The starting design was a 66-residue minibinder that laid its strands and loops across the catalytic subunit of molybdopterin synthase from Pseudomonadota.

Target sequence: MTAVDRIEVCETPLDVAAEYTALQGNSGDGACALFVGSVRDFNAGSDVCGLALEHYPGMTEKSLQRIINDARDRWSLGRVTIVHRVGPMQINDEIVFVGVTSPHRQAAFAACQYIMDRLKTEAPFWKREAVADKSGNPSERWVEARASDAAEMEKWSAG

Starting binder: QNLDDFSYVDEAIIYKKGDEDSFIFGYLKKTKDGYKFYYFDLKKDKYVEYKPFKEKDYVVIGPPPQ

Predicted starting complex, target first:
Amino acid sequence: MTAVDRIEVCETPLDVAAEYTALQGNSGDGACALFVGSVRDFNAGSDVCGLALEHYPGMTEKSLQRIINDARDRWSLGRVTIVHRVGPMQINDEIVFVGVTSPHRQAAFAACQYIMDRLKTEAPFWKREAVADKSGNPSERWVEARASDAAEMEKWSAG
Amino acid sequence: QNLDDFSYVDEAIIYKKGDEDSFIFGYLKKTKDGYKFYYFDLKKDKYVEYKPFKEKDYVVIGPPPQ
Repeated sequence: MTAVDRIEVCETPLDVAAEYTALQGNSGDGACALFVGSVRDFNAGSDVCGLALEHYPGMTEKSLQRIINDARDRWSLGRVTIVHRVGPMQINDEIVFVGVTSPHRQAAFAACQYIMDRLKTEAPFWKREAVADKSGNPSERWVEARASDAAEMEKWSAG
Repeated sequence: QNLDDFSYVDEAIIYKKGDEDSFIFGYLKKTKDGYKFYYFDLKKDKYVEYKPFKEKDYVVIGPPPQ
């Protein structure tokens, strides 16, 4: 079976059905595990209405490729796809697709989870929060999410 | 990038000067003793200090400008 890695970082909406279809057809890979992440609702009482991601072109893709390579060292995998959206997004927009095929169900699930766990922290995606204008549209300058990042760091800095 | 441009805690890429492939993404934190860098350790399930970090030996890249 031919190992095929697909990595794309794009500003356009994900086409999850097309990405799933592209994973199929590898004979001998009876299992396919998928993860799709979406923009979640933000805290109540906040002006925040969306998310924007920035990334570092080149290094982002290298970081994702390193993660896939490490997954292949641990499990027998067929096709692996990571598609990640960047730029401005609204609540419920799809952010990330990870798809993994394998002859073995356990390997497909484990690798999919491993890839997601690593990319959430290791891939250089900077988050910014969108602030709604008077009409509820994101027309104001993006506000950095530094307060949220500082609270997260305090949890670990106390150790 | 100039370290004075970073605030109290900020997401950043670091890499050893001359070795761009050594890059790590994490948090740069200003402390009373200078800057420290933290990355997520999957085995420990938490952020840990990247002890080799020295401001003079590393390139630091912050978020792209808007």

At the centre, the binder's Ile13 and Phe25 met the target loop carrying Pro124 and Trp126, and binder Glu11 made a backbone hydrogen bond to that tryptophan. The binder's Asp21 and Phe23 faced the target helix spanning Met59 to Arg66, while its Tyr27 and Tyr38 rested against target Met153. All structures and outcomes here were computed rather than measured, and real binding may differ.

## Trial 1: Gly62 to Gln

Changing Gly62 to Gln gave a far looser predicted binder than the incumbent, the best design so far. This loop glycine had only grazed target Trp126. Glutamine gained a backbone hydrogen bond to target Tyr56, but binder Glu11 lost its bond to target Trp126, and binder Pro64 left target Glu54.

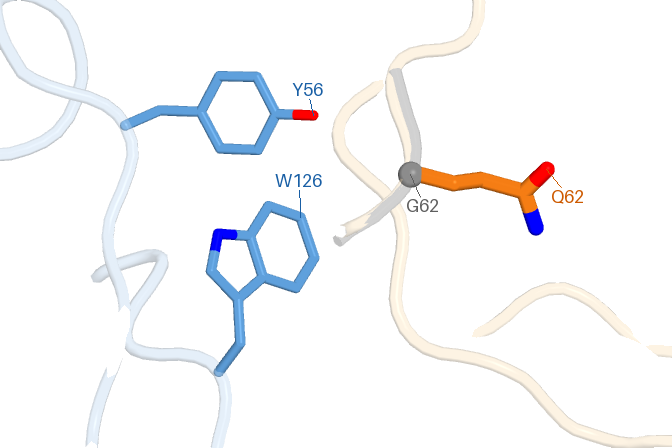
Gly62 to Gln near target Tyr56 and Trp126, with the old residue gray, the new one orange and target residues blue. The close-ups each come from a single predicted structure, whose polar contacts are dashed; the text counts only contacts that most of the models share.

## Trial 2: Gly62 to Tyr

The Gly62 to Tyr variant was predicted to bind far more weakly than the incumbent. Tyrosine merely brushed target Trp126, and the binder's Glu11 and Pro64 lost the same contacts as before. The loop may need a backbone shape that glycine adopts most easily.

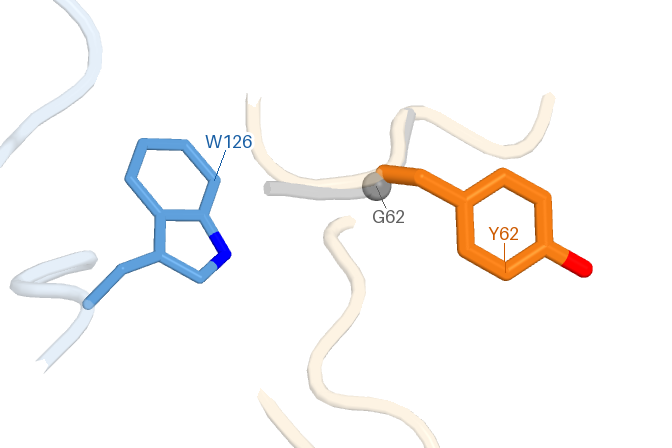
Gly62 to Tyr beside target Trp126.

## Trial 3: Phe25 to Met

Phe25 to Met was expected to weaken binding. From the second strand, the ring had covered target Glu122, Ala123, Pro124 and Trp126. Methionine reached only Glu122 and Pro124, and binder Glu11 lost its backbone bond. A flexible chain probably covered this loop less well than a flat ring.

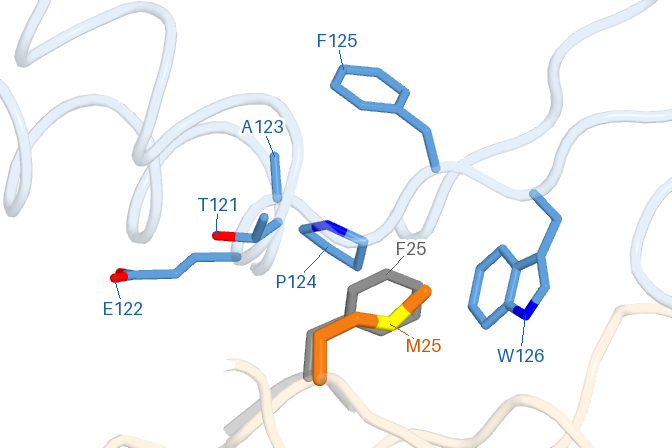
Phe25 to Met against target residues Thr121 through Trp126.

## Trial 4: Phe40 to Tyr

The model suggested that Phe40 to Tyr left affinity about where it was. Either ring rested on target Thr121 from the third strand, and the hydroxyl added no contact. Phenylalanine stayed.

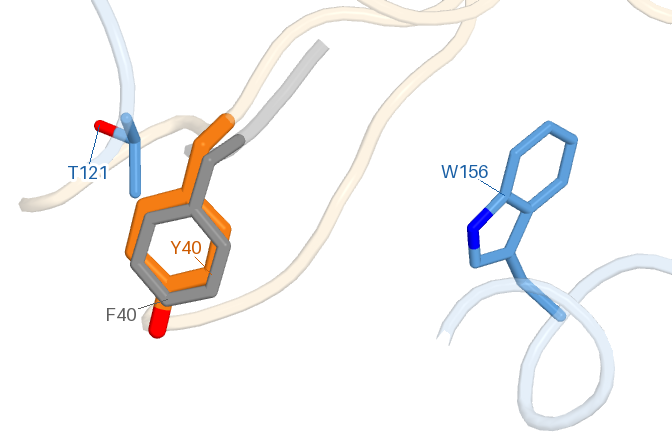
Phe40 to Tyr with target Thr121 and Trp156.

## Trial 5: Ile13 to Trp

With Ile13 to Trp, the modelled binder was far looser than the incumbent. On the first strand, isoleucine had nestled among target Tyr56, Met59, Pro124 and Trp126. Tryptophan reached target Ser63 but gave up Tyr56 and Trp126, suggesting it was too bulky to sit there. Binder Glu11 lost its backbone bond, and the binder's Tyr15 and Glu20 left target Met59, although Glu20 gained a salt bridge to target Lys62.

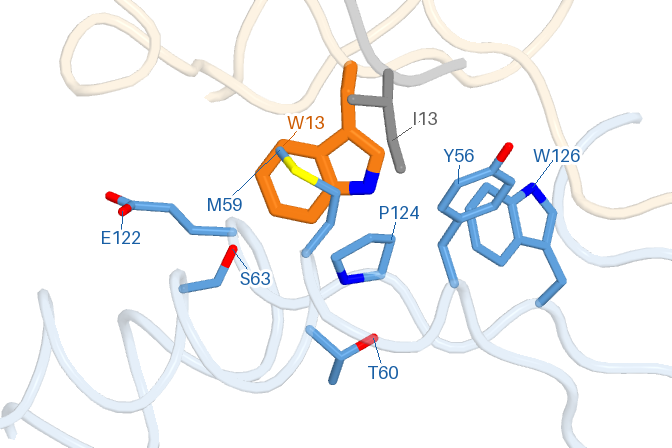
Ile13 to Trp among target Tyr56, Met59, Ser63, Pro124 and Trp126.

## Trial 6: Asp21 to Lys

The Asp21 to Lys variant was a weaker predicted binder than the incumbent. The loop aspartate had formed a salt bridge with target Lys62, whereas lysine only skimmed target Arg66. A positive charge likely suited this basic patch poorly, and a new contact between binder Ile61 and target Met59 did not compensate.

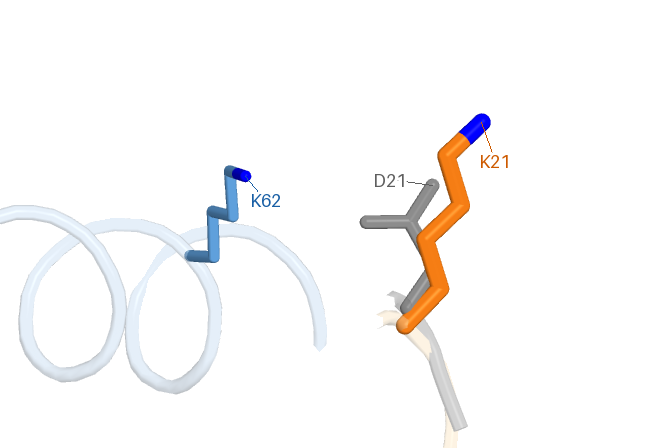
Asp21 to Lys near target Lys62.

## Trial 7: Leu42 to Met

Leu42 to Met was expected to leave binding essentially as it was. Both hydrophobic side chains reached from a loop to target Asp117 and Arg118, and neither could pair with those charges. Binder Gln66 lost contact with target Trp142 at no apparent cost. The incumbent stood.

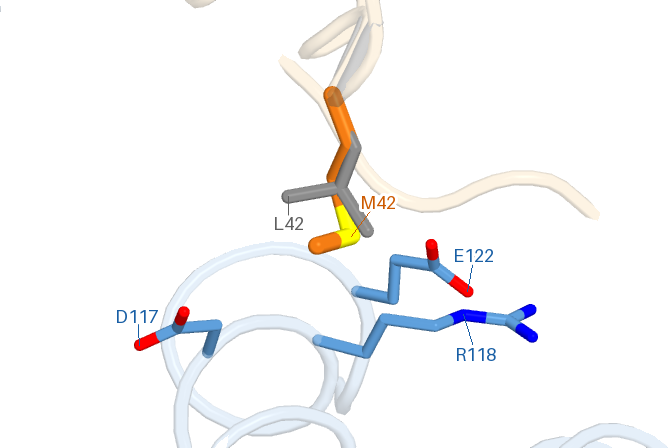
Leu42 to Met beside target Asp117, Arg118 and Glu122.

## Trial 8: Asp21 to Thr

According to the model, Asp21 to Thr left affinity lower than before. A backbone hydrogen bond to target Arg66 replaced the salt bridge to target Lys62. Since a neutral residue also fell short here, the negative charge itself appeared to matter.

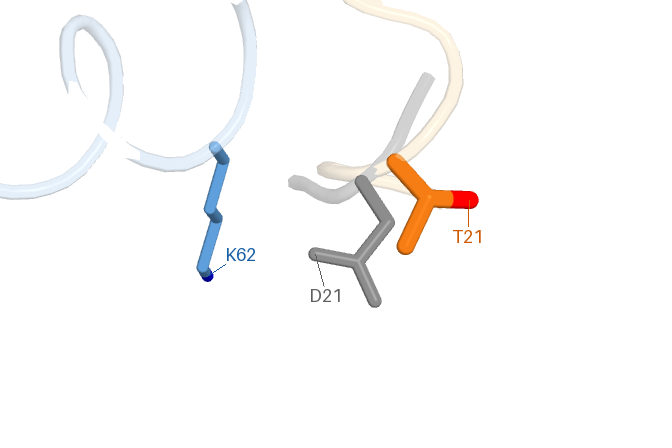
Asp21 to Thr near target Lys62.

## Trial 9: Tyr15 to Arg

Next came Tyr15 to Arg, which produced a looser predicted binder than the incumbent. The first-strand tyrosine had leaned on target Met59, while arginine found no lasting partner. Nearby contacts went too, including binder Ile13 with target Tyr56 and binder Phe23 with target Arg66. The binder's Gly62 and Pro63 gained backbone bonds to target Tyr56, but these apparently could not replace the lost packing.

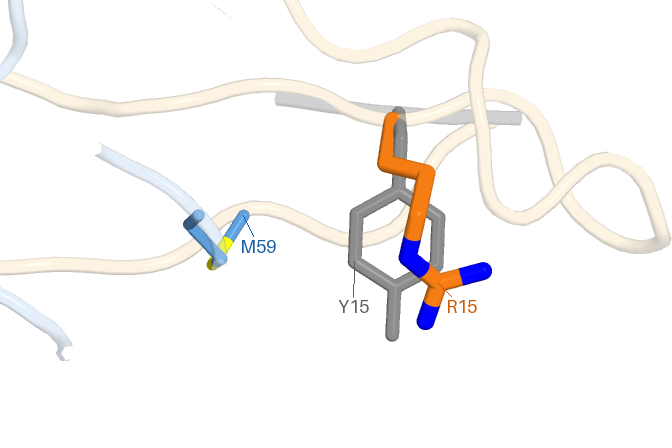
Tyr15 to Arg beside target Met59.

## Trial 10: Leu42 to His

The Leu42 to His variant was predicted to bind more strongly, and it became the incumbent. Leucine had simply lain against target Asp117 and Arg118. Histidine sat against target Arg118 and Glu122 and hydrogen-bonded to target Thr121 and Glu122. Its ring can both donate and accept hydrogen bonds, which plausibly suited this polar helix.

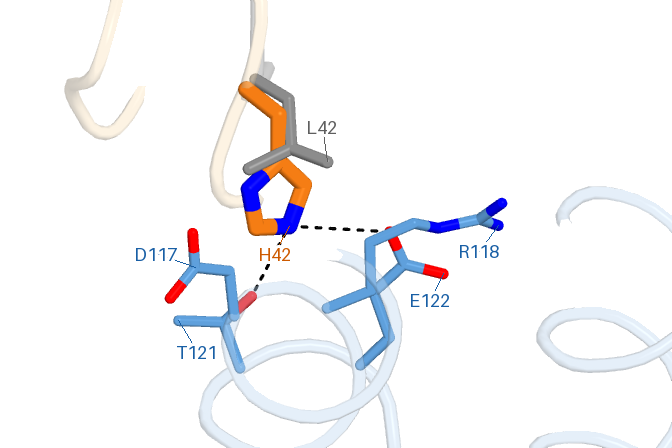
Leu42 to His with target Asp117, Arg118, Thr121 and Glu122.

## Trial 11: Lys29 to Arg

Lys29 to Arg, made with His42 in place, was expected to leave binding about the same. Both long, positive side chains hydrogen-bonded from the second strand to target Ser157, so the edit seemed to trade like for like. Lysine stayed.

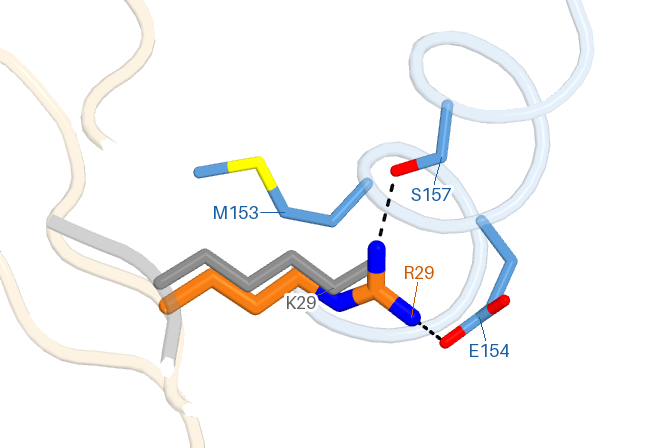
Lys29 to Arg near target Met153, Glu154 and Ser157.

## Trial 12: His42 to Thr

The model suggested that His42 to Thr lowered affinity. Threonine scarcely reached target Arg118 and Glu122, and the hydrogen bonds to target Thr121 and Glu122 disappeared. Polarity alone was apparently insufficient without the length to span the gap.

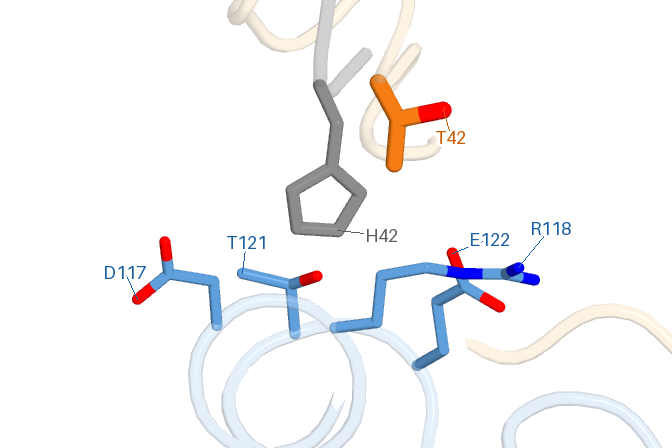
His42 to Thr with target Asp117, Arg118, Thr121 and Glu122.

## Trial 13: Phe25 to Tyr

This trial evaluated Phe25 to Tyr, and the computed result was a looser binder than the incumbent. Tyrosine kept the ring's contacts and added target Thr121, yet binder Glu11 lost its backbone bond to target Trp126. Making room for the hydroxyl may have nudged the binder's first strand away.

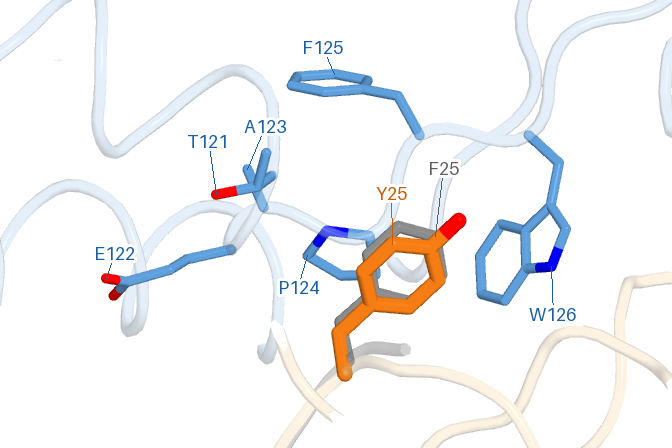
Phe25 to Tyr against target residues Thr121 through Trp126.

## Trial 14: Val9 to Arg

The Val9 to Arg variant was much like the incumbent in predicted binding and was not kept. Valine had touched target Met153 from the first strand, whereas arginine only brushed target Ala145. The valine contact therefore seemed dispensable.

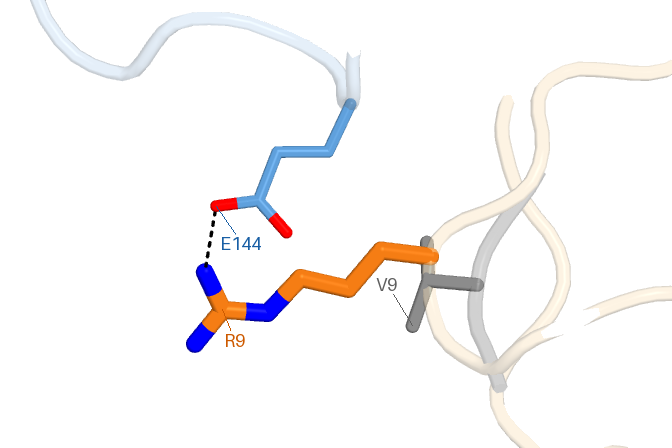
Val9 to Arg near target Glu144, with the old binder laid onto the new pose.

## Trial 15: Phe23 to Ile

Phe23 to Ile was expected to weaken binding greatly. The loop phenylalanine had stretched along target Met59, Lys62, Ser63 and Arg66. Isoleucine kept the backbone bond to Arg66 but lay against only Met59 and Lys62. Binder Glu11 also lost its backbone bond, and binder Glu20 left target Met59. The ring's breadth probably mattered as well as its hydrophobicity.

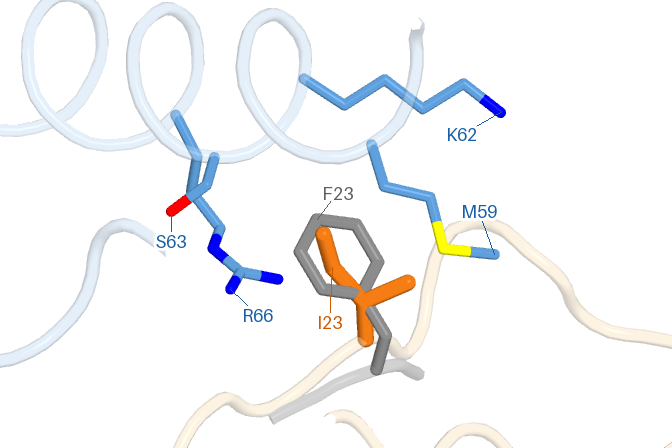
Phe23 to Ile along target Met59, Lys62, Ser63 and Arg66.

## Trial 16: Lys29 to Ser

In the model, Lys29 to Ser left affinity roughly unchanged, and the incumbent stood. Serine lost the hydrogen bond to target Ser157 and made no stable contact in its place. That bond may have been worth little, as is common when water can substitute.

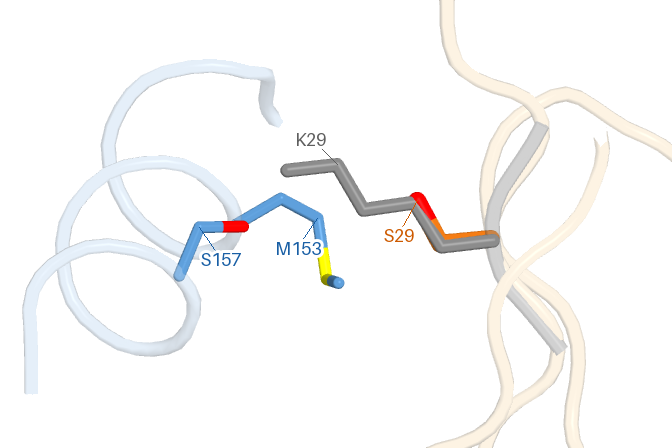
Lys29 to Ser near target Met153 and Ser157.

## Trial 17: Ile13 to Thr

Changing Ile13 to Thr yielded a far looser predicted binder than the incumbent. Threonine retained target Met59 but lost Tyr56, Pro124 and Trp126. Other losses included binder Glu11's backbone bond and binder Tyr47's contact with target Trp156. A smaller, polar side chain likely left this hydrophobic site underfilled.

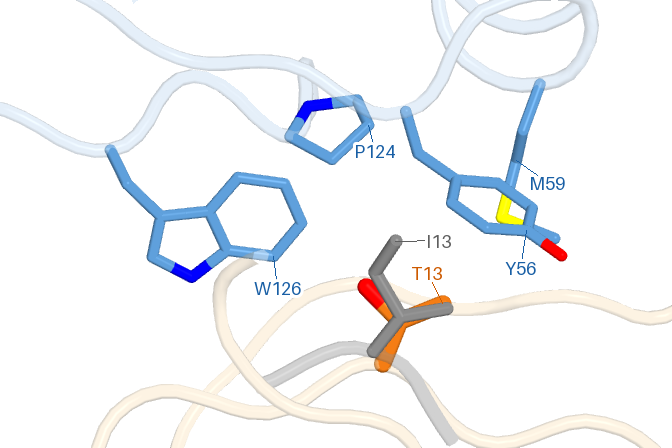
Ile13 to Thr among target Tyr56, Met59, Pro124 and Trp126.

## Trial 18: Ile61 to Leu

Ile61 to Leu was expected to improve binding, and it joined His42 in the incumbent. On the fifth strand, isoleucine had by now been touching target Tyr56 and Met59, while leucine touched only Tyr56.

The gains came in the following loop, where binder Gly62 formed a backbone bond to target Tyr56 and binder Pro64 settled against target His55 and Tyr56. Meanwhile, the binder's Pro64 and Gln66 let go of target Arg128. Leucine branches farther from the backbone than isoleucine, which may have let the loop lie more snugly.

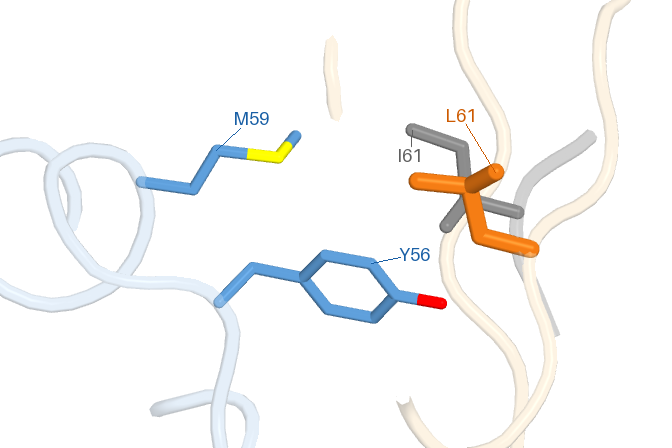
Ile61 to Leu beside target Tyr56 and Met59.

## Trial 19: Tyr27 to Gln

Tyr27 to Gln was expected to make little difference to binding and was not carried forward. Both residues met target Met153 from the second strand, and binder Leu61 picked up target Met59. An aromatic ring seemed unnecessary here.

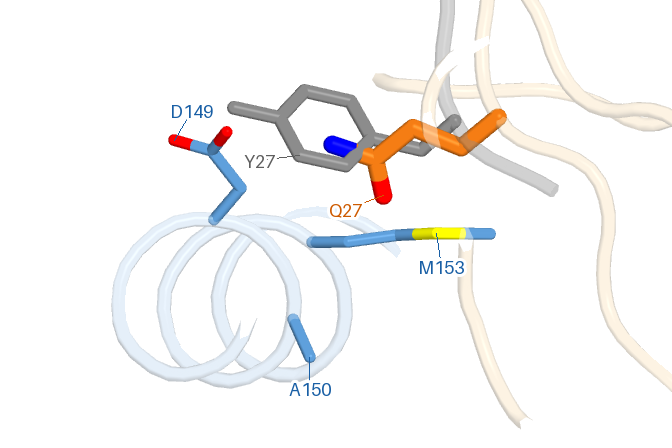
Tyr27 to Gln near target Asp149, Ala150 and Met153.

## What this target wants

The best design combined Leu42 to His with Ile61 to Leu. It had a confidently modelled interface and was predicted to bind far better than the start.

Final binder: QNLDDFSYVDEAIIYKKGDEDSFIFGYLKKTKDGYKFYYFDHKKDKYVEYKPFKEKDYVVLGPPPQ

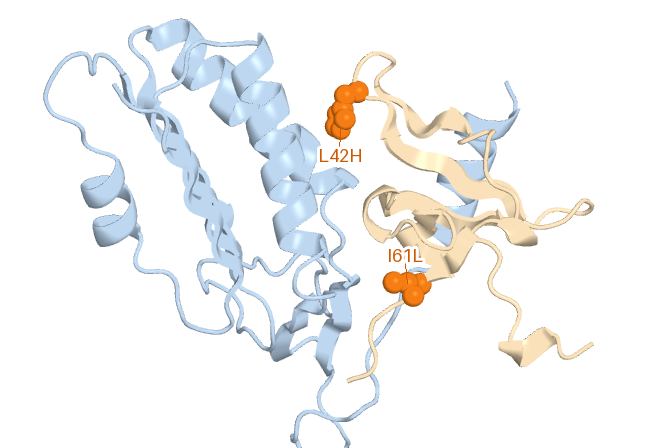
The final complex, with the target pale blue, the binder pale orange and the edited His42 and Leu61 side chains as orange spheres.

The predictions favored a closely fitted hydrophobic centre, with binder Ile13 among target Tyr56, Met59, Pro124 and Trp126, binder Phe25 on the target's Pro124 loop, and the binder's Phe23 along the target's Met59 helix. Tyrosine was preferred to arginine at binder position 15. Binder Glu11's backbone bond to target Trp126 looked like a sign of good seating, since every variant that lost it fared worse.

Around that centre, they favored a negative charge at binder position 21 facing target Lys62, a histidine at 42 able to hydrogen-bond to target Thr121 and Glu122, and leucine followed by glycine at 61 and 62 beside target Tyr56. Binder positions 9, 27, 29 and 40 tolerated the edits tried. The binder changes to avoid, by these predictions, were a much bulkier or a small polar residue at 13, loss of the ring at 23 or 25, an added hydroxyl at 25, removal of the acid at 21, and a large side chain at 62.